A binder for this phage excisionase from Gammaproteobacteria faces a chemically mixed site. Charged and polar side chains project from helices beside strands bearing hydrophobic ones, and any polar group that loses its water on binding needs a new partner.

The target sequence is: MKWVKLKKYCQDSGDTSDAVHAKRKRGIWLDGVQCKLGPDGNIWINLVEVEKWVENGNKATNCSLRAV

The starting minibinder, 78 residues long, is: PSYAEQLAAIPENNNLAEIRIRFWDRLESIYRRGVSLEEIDRITDETIAMAKRRVGDDSDEADLIMYLTATFLNKHSQ

Folding the sequences together gives this model.
Amino acid sequence: MKWVKLKKYCQDSGDTSDAVHAKRKRGIWLDGVQCKLGPDGNIWINLVEVEKWVENGNKATNCSLRAV
Amino acid sequence: PSYAEQLAAIPENNNLAEIRIRFWDRLESIYRRGVSLEEIDRITDETIAMAKRRVGDDSDEADLIMYLTATFLNKHSQ
């Protein structure tokens, strides 16, 4: 299953909800990419996109010059 | 009335959705007047505190409020 609730994601991965919120506030995770507010009102995490992000992050995440 | 007074006026029974609606409306209001990260954080903390008072510290409501804050910031920073 590629979508899991935030609580399950934290339990399985060892991440924390505070860390997830920090990634979102910094713009590292984007709404509708790694996570979204589901139609049931719950927070859902996309495990496929998180895995892609982890692989990219291990390669020094500033691969693009996105600074203005 | 102050934001804290508006939250306190919401009926205590089944009211979490109304709290989230008032929170979002408050964020939109302060965005129109010029956004301060300190003010957004303060409003977020007040909203979380009210939610915890009503449904307890172990609820998922704090996470939903934090999610909405980050969604708001990203939506209006683009």

All structures here are generated by a model, and the effects on binding are predicted from them rather than measured. Each mutant is compared with the parent sequence, meaning the best design up to that point.

## Positions 68 and 71

What happens to affinity when the binder takes L to W at position 68 and T to Y at position 71? Predicted affinity falls.

Both sit in helix 4, where T71 hydrogen-bonds to the target's R24 and L68 has no steady partner. Two large rings may be hard to accommodate, but the mutant yields no reliable bound structure to check.

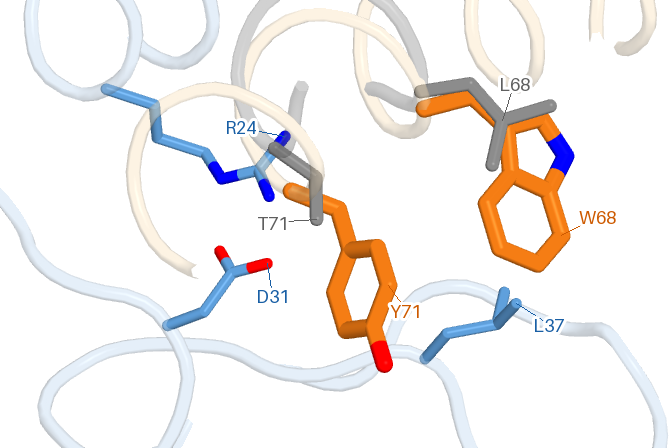
T to Y at position 71 and L to W at position 68, with old side chains gray, new ones orange and target residues R24, D31 and L37 blue. Here and below, any dashes link polar atoms that lie close in one sampled model; only those that persist from model to model count as bonds in the text.

## Positions 67 and 70

Can a mutant with Y to I at position 67 and A to K at position 70 out-bind the parent sequence? No, it is predicted to fall far short.

In helix 4, Y67 lies against the target's R24, C35, K36, L37 and I43 and hydrogen-bonds to its D31, while A70 nestles against target R24 and K25. Losing the ring and adding a positive charge beside two others could each explain why no convincing complex emerges.

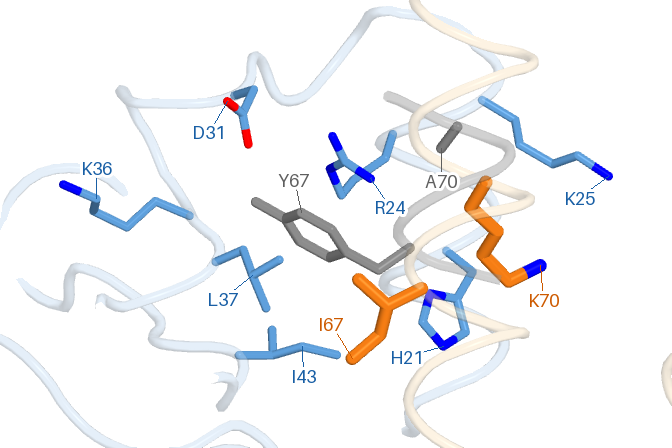
Y to I at position 67 and A to K at position 70, overlaid on the parent's pose near target R24, K25, D31 and L37.

## Positions 71 and 73

Is binding impaired by T to S at position 71 and L to G at position 73? Not at all; predicted binding is enhanced, and both replacements carry forward.

Serine retains a hydroxyl and the hydrogen bond to target R24, while glycine gives up helix 4's leucine contact with target K25. The binder's R20 and L64 now meet target L37, and L64 leaves target I43. This suggests a shift in seating, though neither replacement can be credited alone here.

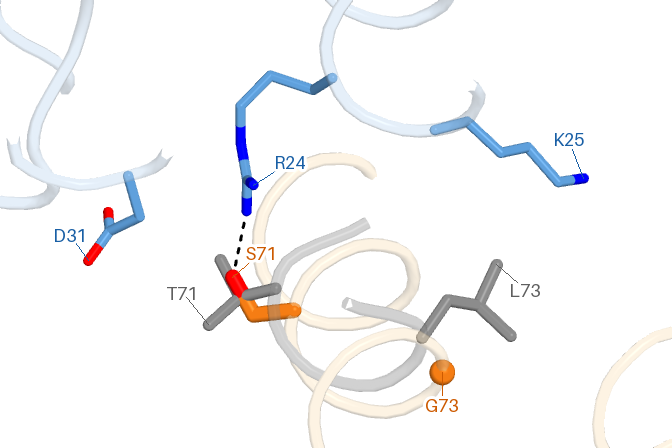
T to S at position 71 and L to G at position 73, with target R24, K25 and D31.

## Position 64

How does affinity respond to L to Y at position 64? It drops sharply in the prediction.

This helix 4 leucine rests against the target's L37 and G41. Tyrosine is longer and has a polar tip, so it probably fits poorly this close to the strands. The mutant cannot be placed with confidence.

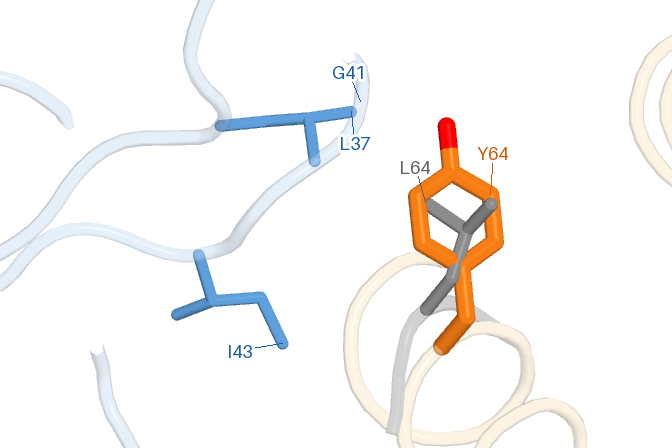
L to Y at position 64, with target L37, G41 and I43.

## Position 58

Can D to G at position 58 beat the parent sequence? Yes, it is predicted to bind better, and the glycine stays.

This loop residue hydrogen-bonds to target K7 through its backbone both before and after. The only new contact puts the binder's D57 near the like-charged target D18, which hardly explains a gain. Glycine may let the loop turn more comfortably.

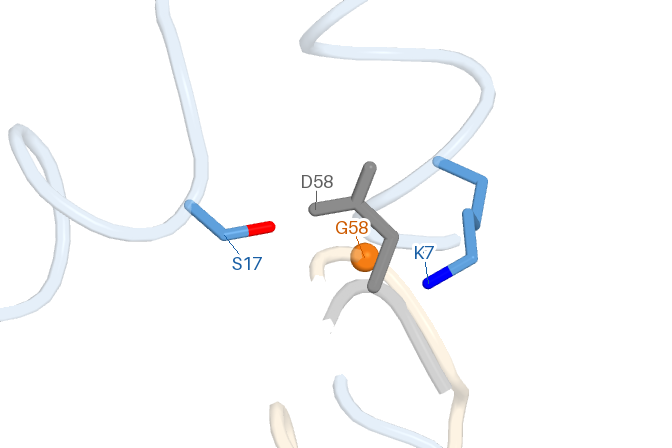
D to G at position 58, with target K7 and S17.

## Positions 58 and 74

Does binding suffer with G to A at position 58 and N to D at position 74? Yes, modelled binding is severely impaired, with no dependable pose.

Alanine may restrict the loop that reaches target K7. In helix 4, N74 hydrogen-bonds to the backbone of target R24, and aspartate lacks the amide donor that this bond probably uses. Either could be responsible.

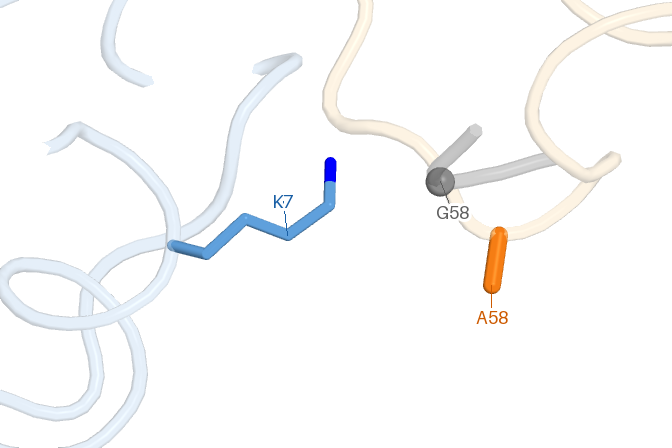
G to A at position 58, overlaid on the parent's pose beside target K7.

## Positions 58 and 70

What do G to D at position 58 and A to N at position 70 do to affinity? Computed affinity falls steeply.

The mutant finds no clear way to sit on the target. Earlier designs dock with D58, so suspicion leans toward asparagine, which may crowd the spot where alanine meets target R24 and K25.

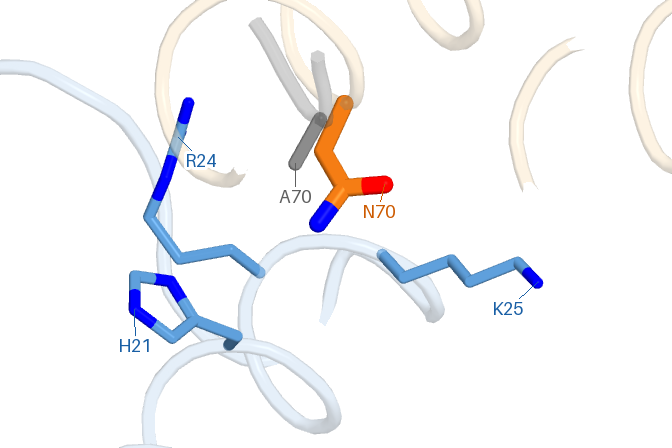
A to N at position 70, with target H21, R24 and K25.

## Positions 66 and 67

Can M to Y at position 66 with Y to F at position 67 bind more tightly than the parent sequence? No, the prediction puts it far behind.

Helix 4's flexible M66 fits against target S17 and H21, where a rigid ring may not. Phenylalanine lacks the hydroxyl that presumably links Y67 to target D31. No trustworthy structure emerges, and the two effects remain entangled.

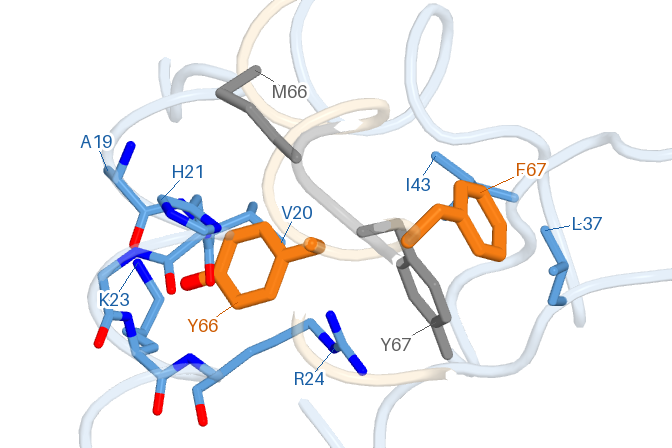
Y to F at position 67 and M to Y at position 66, overlaid on the parent's pose near target H21, R24, L37 and I43.

## Positions 67 and 70

Is binding weakened by Y to H at position 67 and A to L at position 70? Yes, it is predicted to be much weaker.

Histidine's smaller ring probably cannot span the target patch from R24 to I43 as tyrosine does, and leucine adds bulk beside target K25. Both explanations are tentative, since the mutant's placement is uncertain.

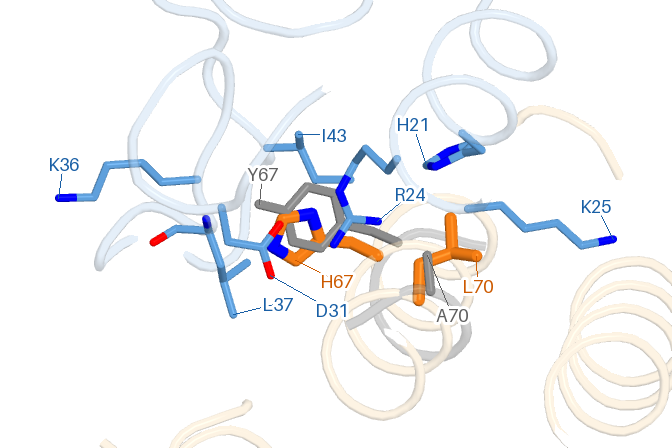
Y to H at position 67 and A to L at position 70, with target R24, K25, D31 and I43.

## Position 73

What happens to affinity with G to L at position 73? Predicted affinity falls a long way.

Leucine regains target K25, and the binder's D63 and L64 pick up target H21 and I43, respectively. However, binder R20 loses target L37 and G38, and binder L16 loses target G41. A local gain seems to cost contacts across the interface.

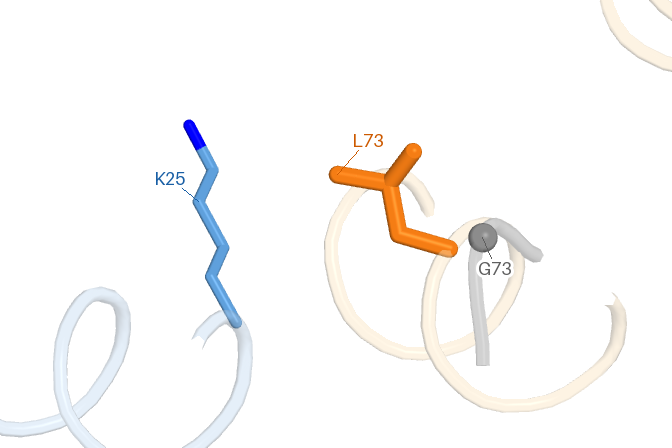
G to L at position 73, with target K25.

## Positions 61 and 73

Can E to K at position 61 together with G to L at position 73 out-bind the parent sequence? Yes, the prediction says it can, and both replacements are kept.

L73 now only grazes target K25, and binder R20 keeps its contacts. Target G41 meets the binder's L64 instead of its L16. Because this mutant differs from the previous one only at position 61, the lysine earns the credit. Neither E61 nor K61, in helix 4, steadily touches the target, so the benefit may be indirect, perhaps easing repulsion among the binder's nearby acidic residues.

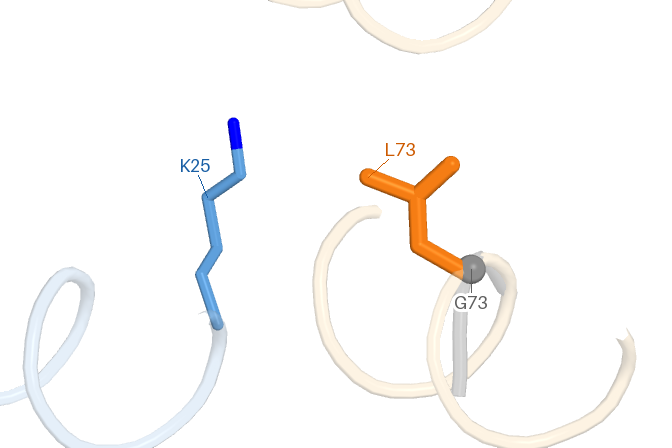
G to L at position 73, beside target K25.

## Positions 20 and 70

Is binding impaired by R to E at position 20 and A to G at position 70? Yes, heavily, according to the prediction, which offers no credible complex.

From helix 2, R20 lies along target L37 and P39 and hydrogen-bonds to the backbone of target G38. Glutamate is shorter and cannot donate such a bond. Glycine, meanwhile, removes the methyl group facing target R24 and K25 and may loosen the helix.

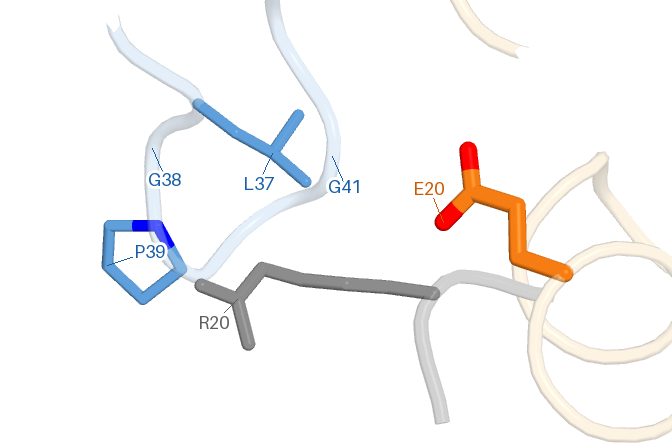
R to E at position 20, overlaid on the parent's pose near target L37, G38, P39 and G41.

## Position 45

Where does affinity go with D to Q at position 45? Computed affinity plunges, and the bound arrangement becomes uncertain.

D45, in helix 3, forms a salt bridge with target K25. Glutamine is polar but neutral, so the loss suggests that the negative charge matters here.

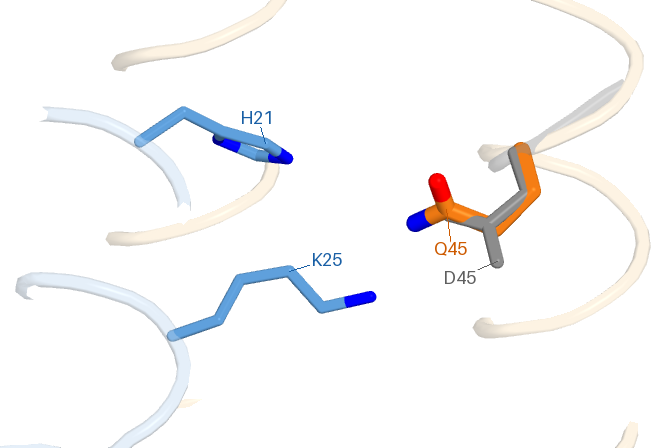
D to Q at position 45, overlaid on the parent's pose near target H21 and K25.

## Positions 1 and 66

Can P to Q at position 1 and M to Q at position 66 improve on the parent sequence? No, predicted binding is far poorer, without a settled pose.

P1, in the terminal loop, makes no lasting target contact. The likelier cause is position 66, where a polar amide replaces the greasy side chain lying against target S17 and H21.

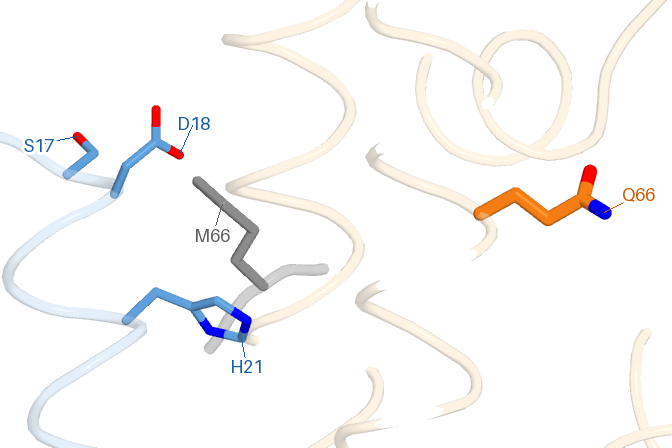
M to Q at position 66, overlaid on the parent's pose near target S17, D18 and H21.

## Position 63

Does D to E at position 63 hurt binding? Yes, modelled binding weakens.

Either acid in this helix 4 position touches target L6 and hydrogen-bonds to target S17. With glutamate, though, binder R20 loses target P39 and binder L64 loses target G41. The extra methylene may nudge the partners apart.

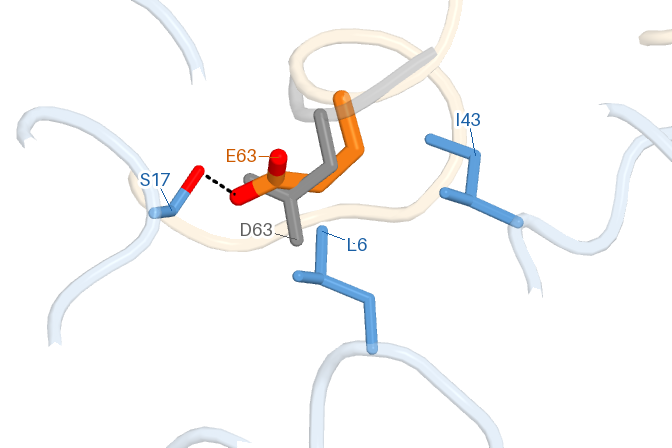
D to E at position 63, with target L6, S17 and I43.

## Positions 66 and 74

What becomes of affinity with M to Y at position 66 and N to R at position 74? It is expected to fall sharply.

Tyrosine still touches target H21, but loses the backbone hydrogen bond to it and the contact with target S17. Arginine trades N74's hydrogen bond for a light brush along target R24 through G27. New contacts from the binder's D63 and L68 apparently do not compensate.

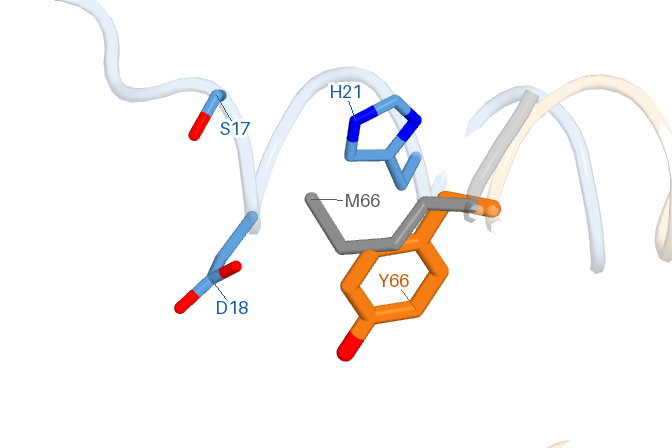
M to Y at position 66, with target S17, D18 and H21.

## Position 70

Can the mutant with A to H at position 70 out-bind the parent sequence? No, it falls far short in the prediction.

Histidine keeps target K25 but leans on target H21 instead of R24. The binder's D63 and M66 both lose target S17, despite gains elsewhere. This single replacement suggests that bulk here unseats helix 4.

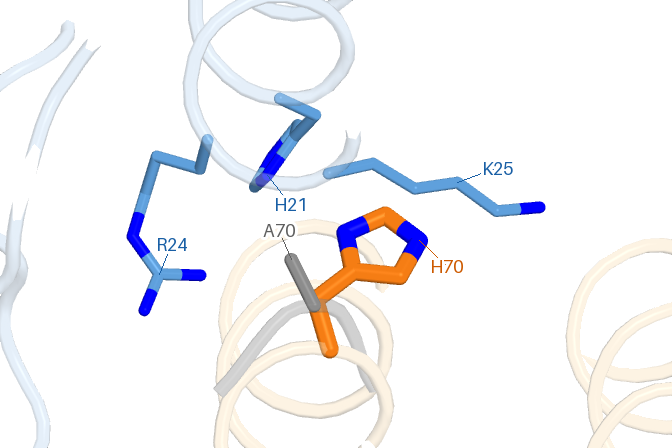
A to H at position 70, with target H21, R24 and K25.

## Position 20

Is binding impaired by R to K at position 20? No, predicted binding is roughly preserved, and the parent sequence keeps its arginine.

Lysine makes the same contacts with target L37, P39 and the G38 backbone. A long chain ending in a positive hydrogen-bond donor seems sufficient.

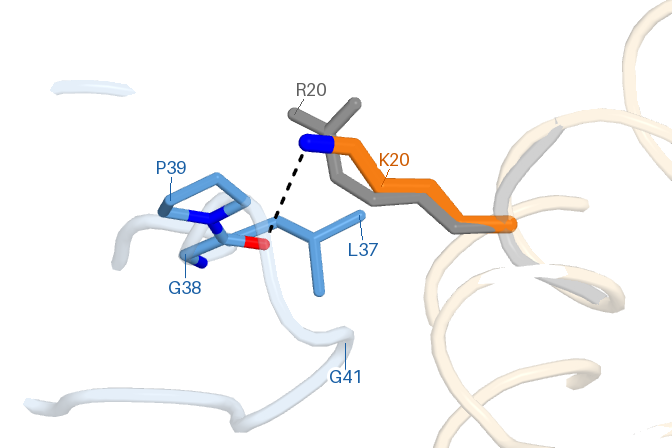
R to K at position 20, with target L37, G38, P39 and G41.

## What this target wants

The best design overall is: PSYAEQLAAIPENNNLAEIRIRFWDRLESIYRRGVSLEEIDRITDETIAMAKRRVGDGSDKADLIMYLTASFLNKHSQ

It carries D to G at position 58, E to K at position 61 and T to S at position 71, and is predicted to bind far better than the start.

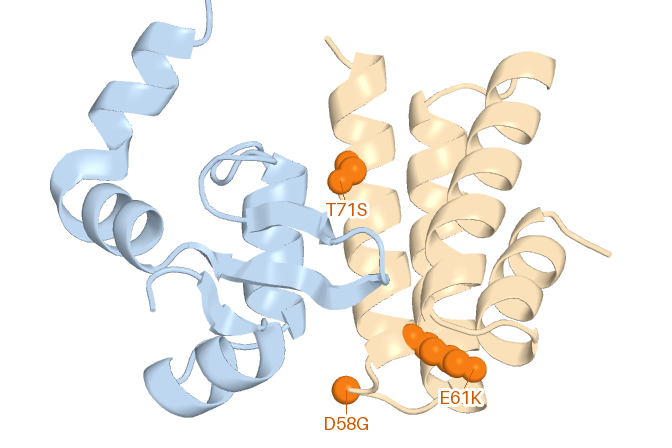
The final complex, with the target pale blue, the binder pale orange and side chains that differ from the start as orange spheres.

The predictions favor a closely fitted helix 4 on the binder, centred on Y67, which spans the target's hydrophobic strand residues and bonds to its D31. Around it they prefer a short acid at 63, leucine at 64, methionine at 66, alanine at 70, a small hydroxyl at 71 and asparagine at 74, although several of these preferences rest on paired replacements.

Beyond that face, the modelled interface uses arginine or lysine at binder position 20 and glycine at 58. Its salt bridges join binder D41 and D45 to target K25, binder K52 to target D18, and binder D60 to target K7. Lysine is favored at binder position 61 when leucine occupies 73.

The predictions argue against extra bulk at binder positions 64 and 70, a longer acid at 63, a neutral residue at 45, and replacing M66 or Y67.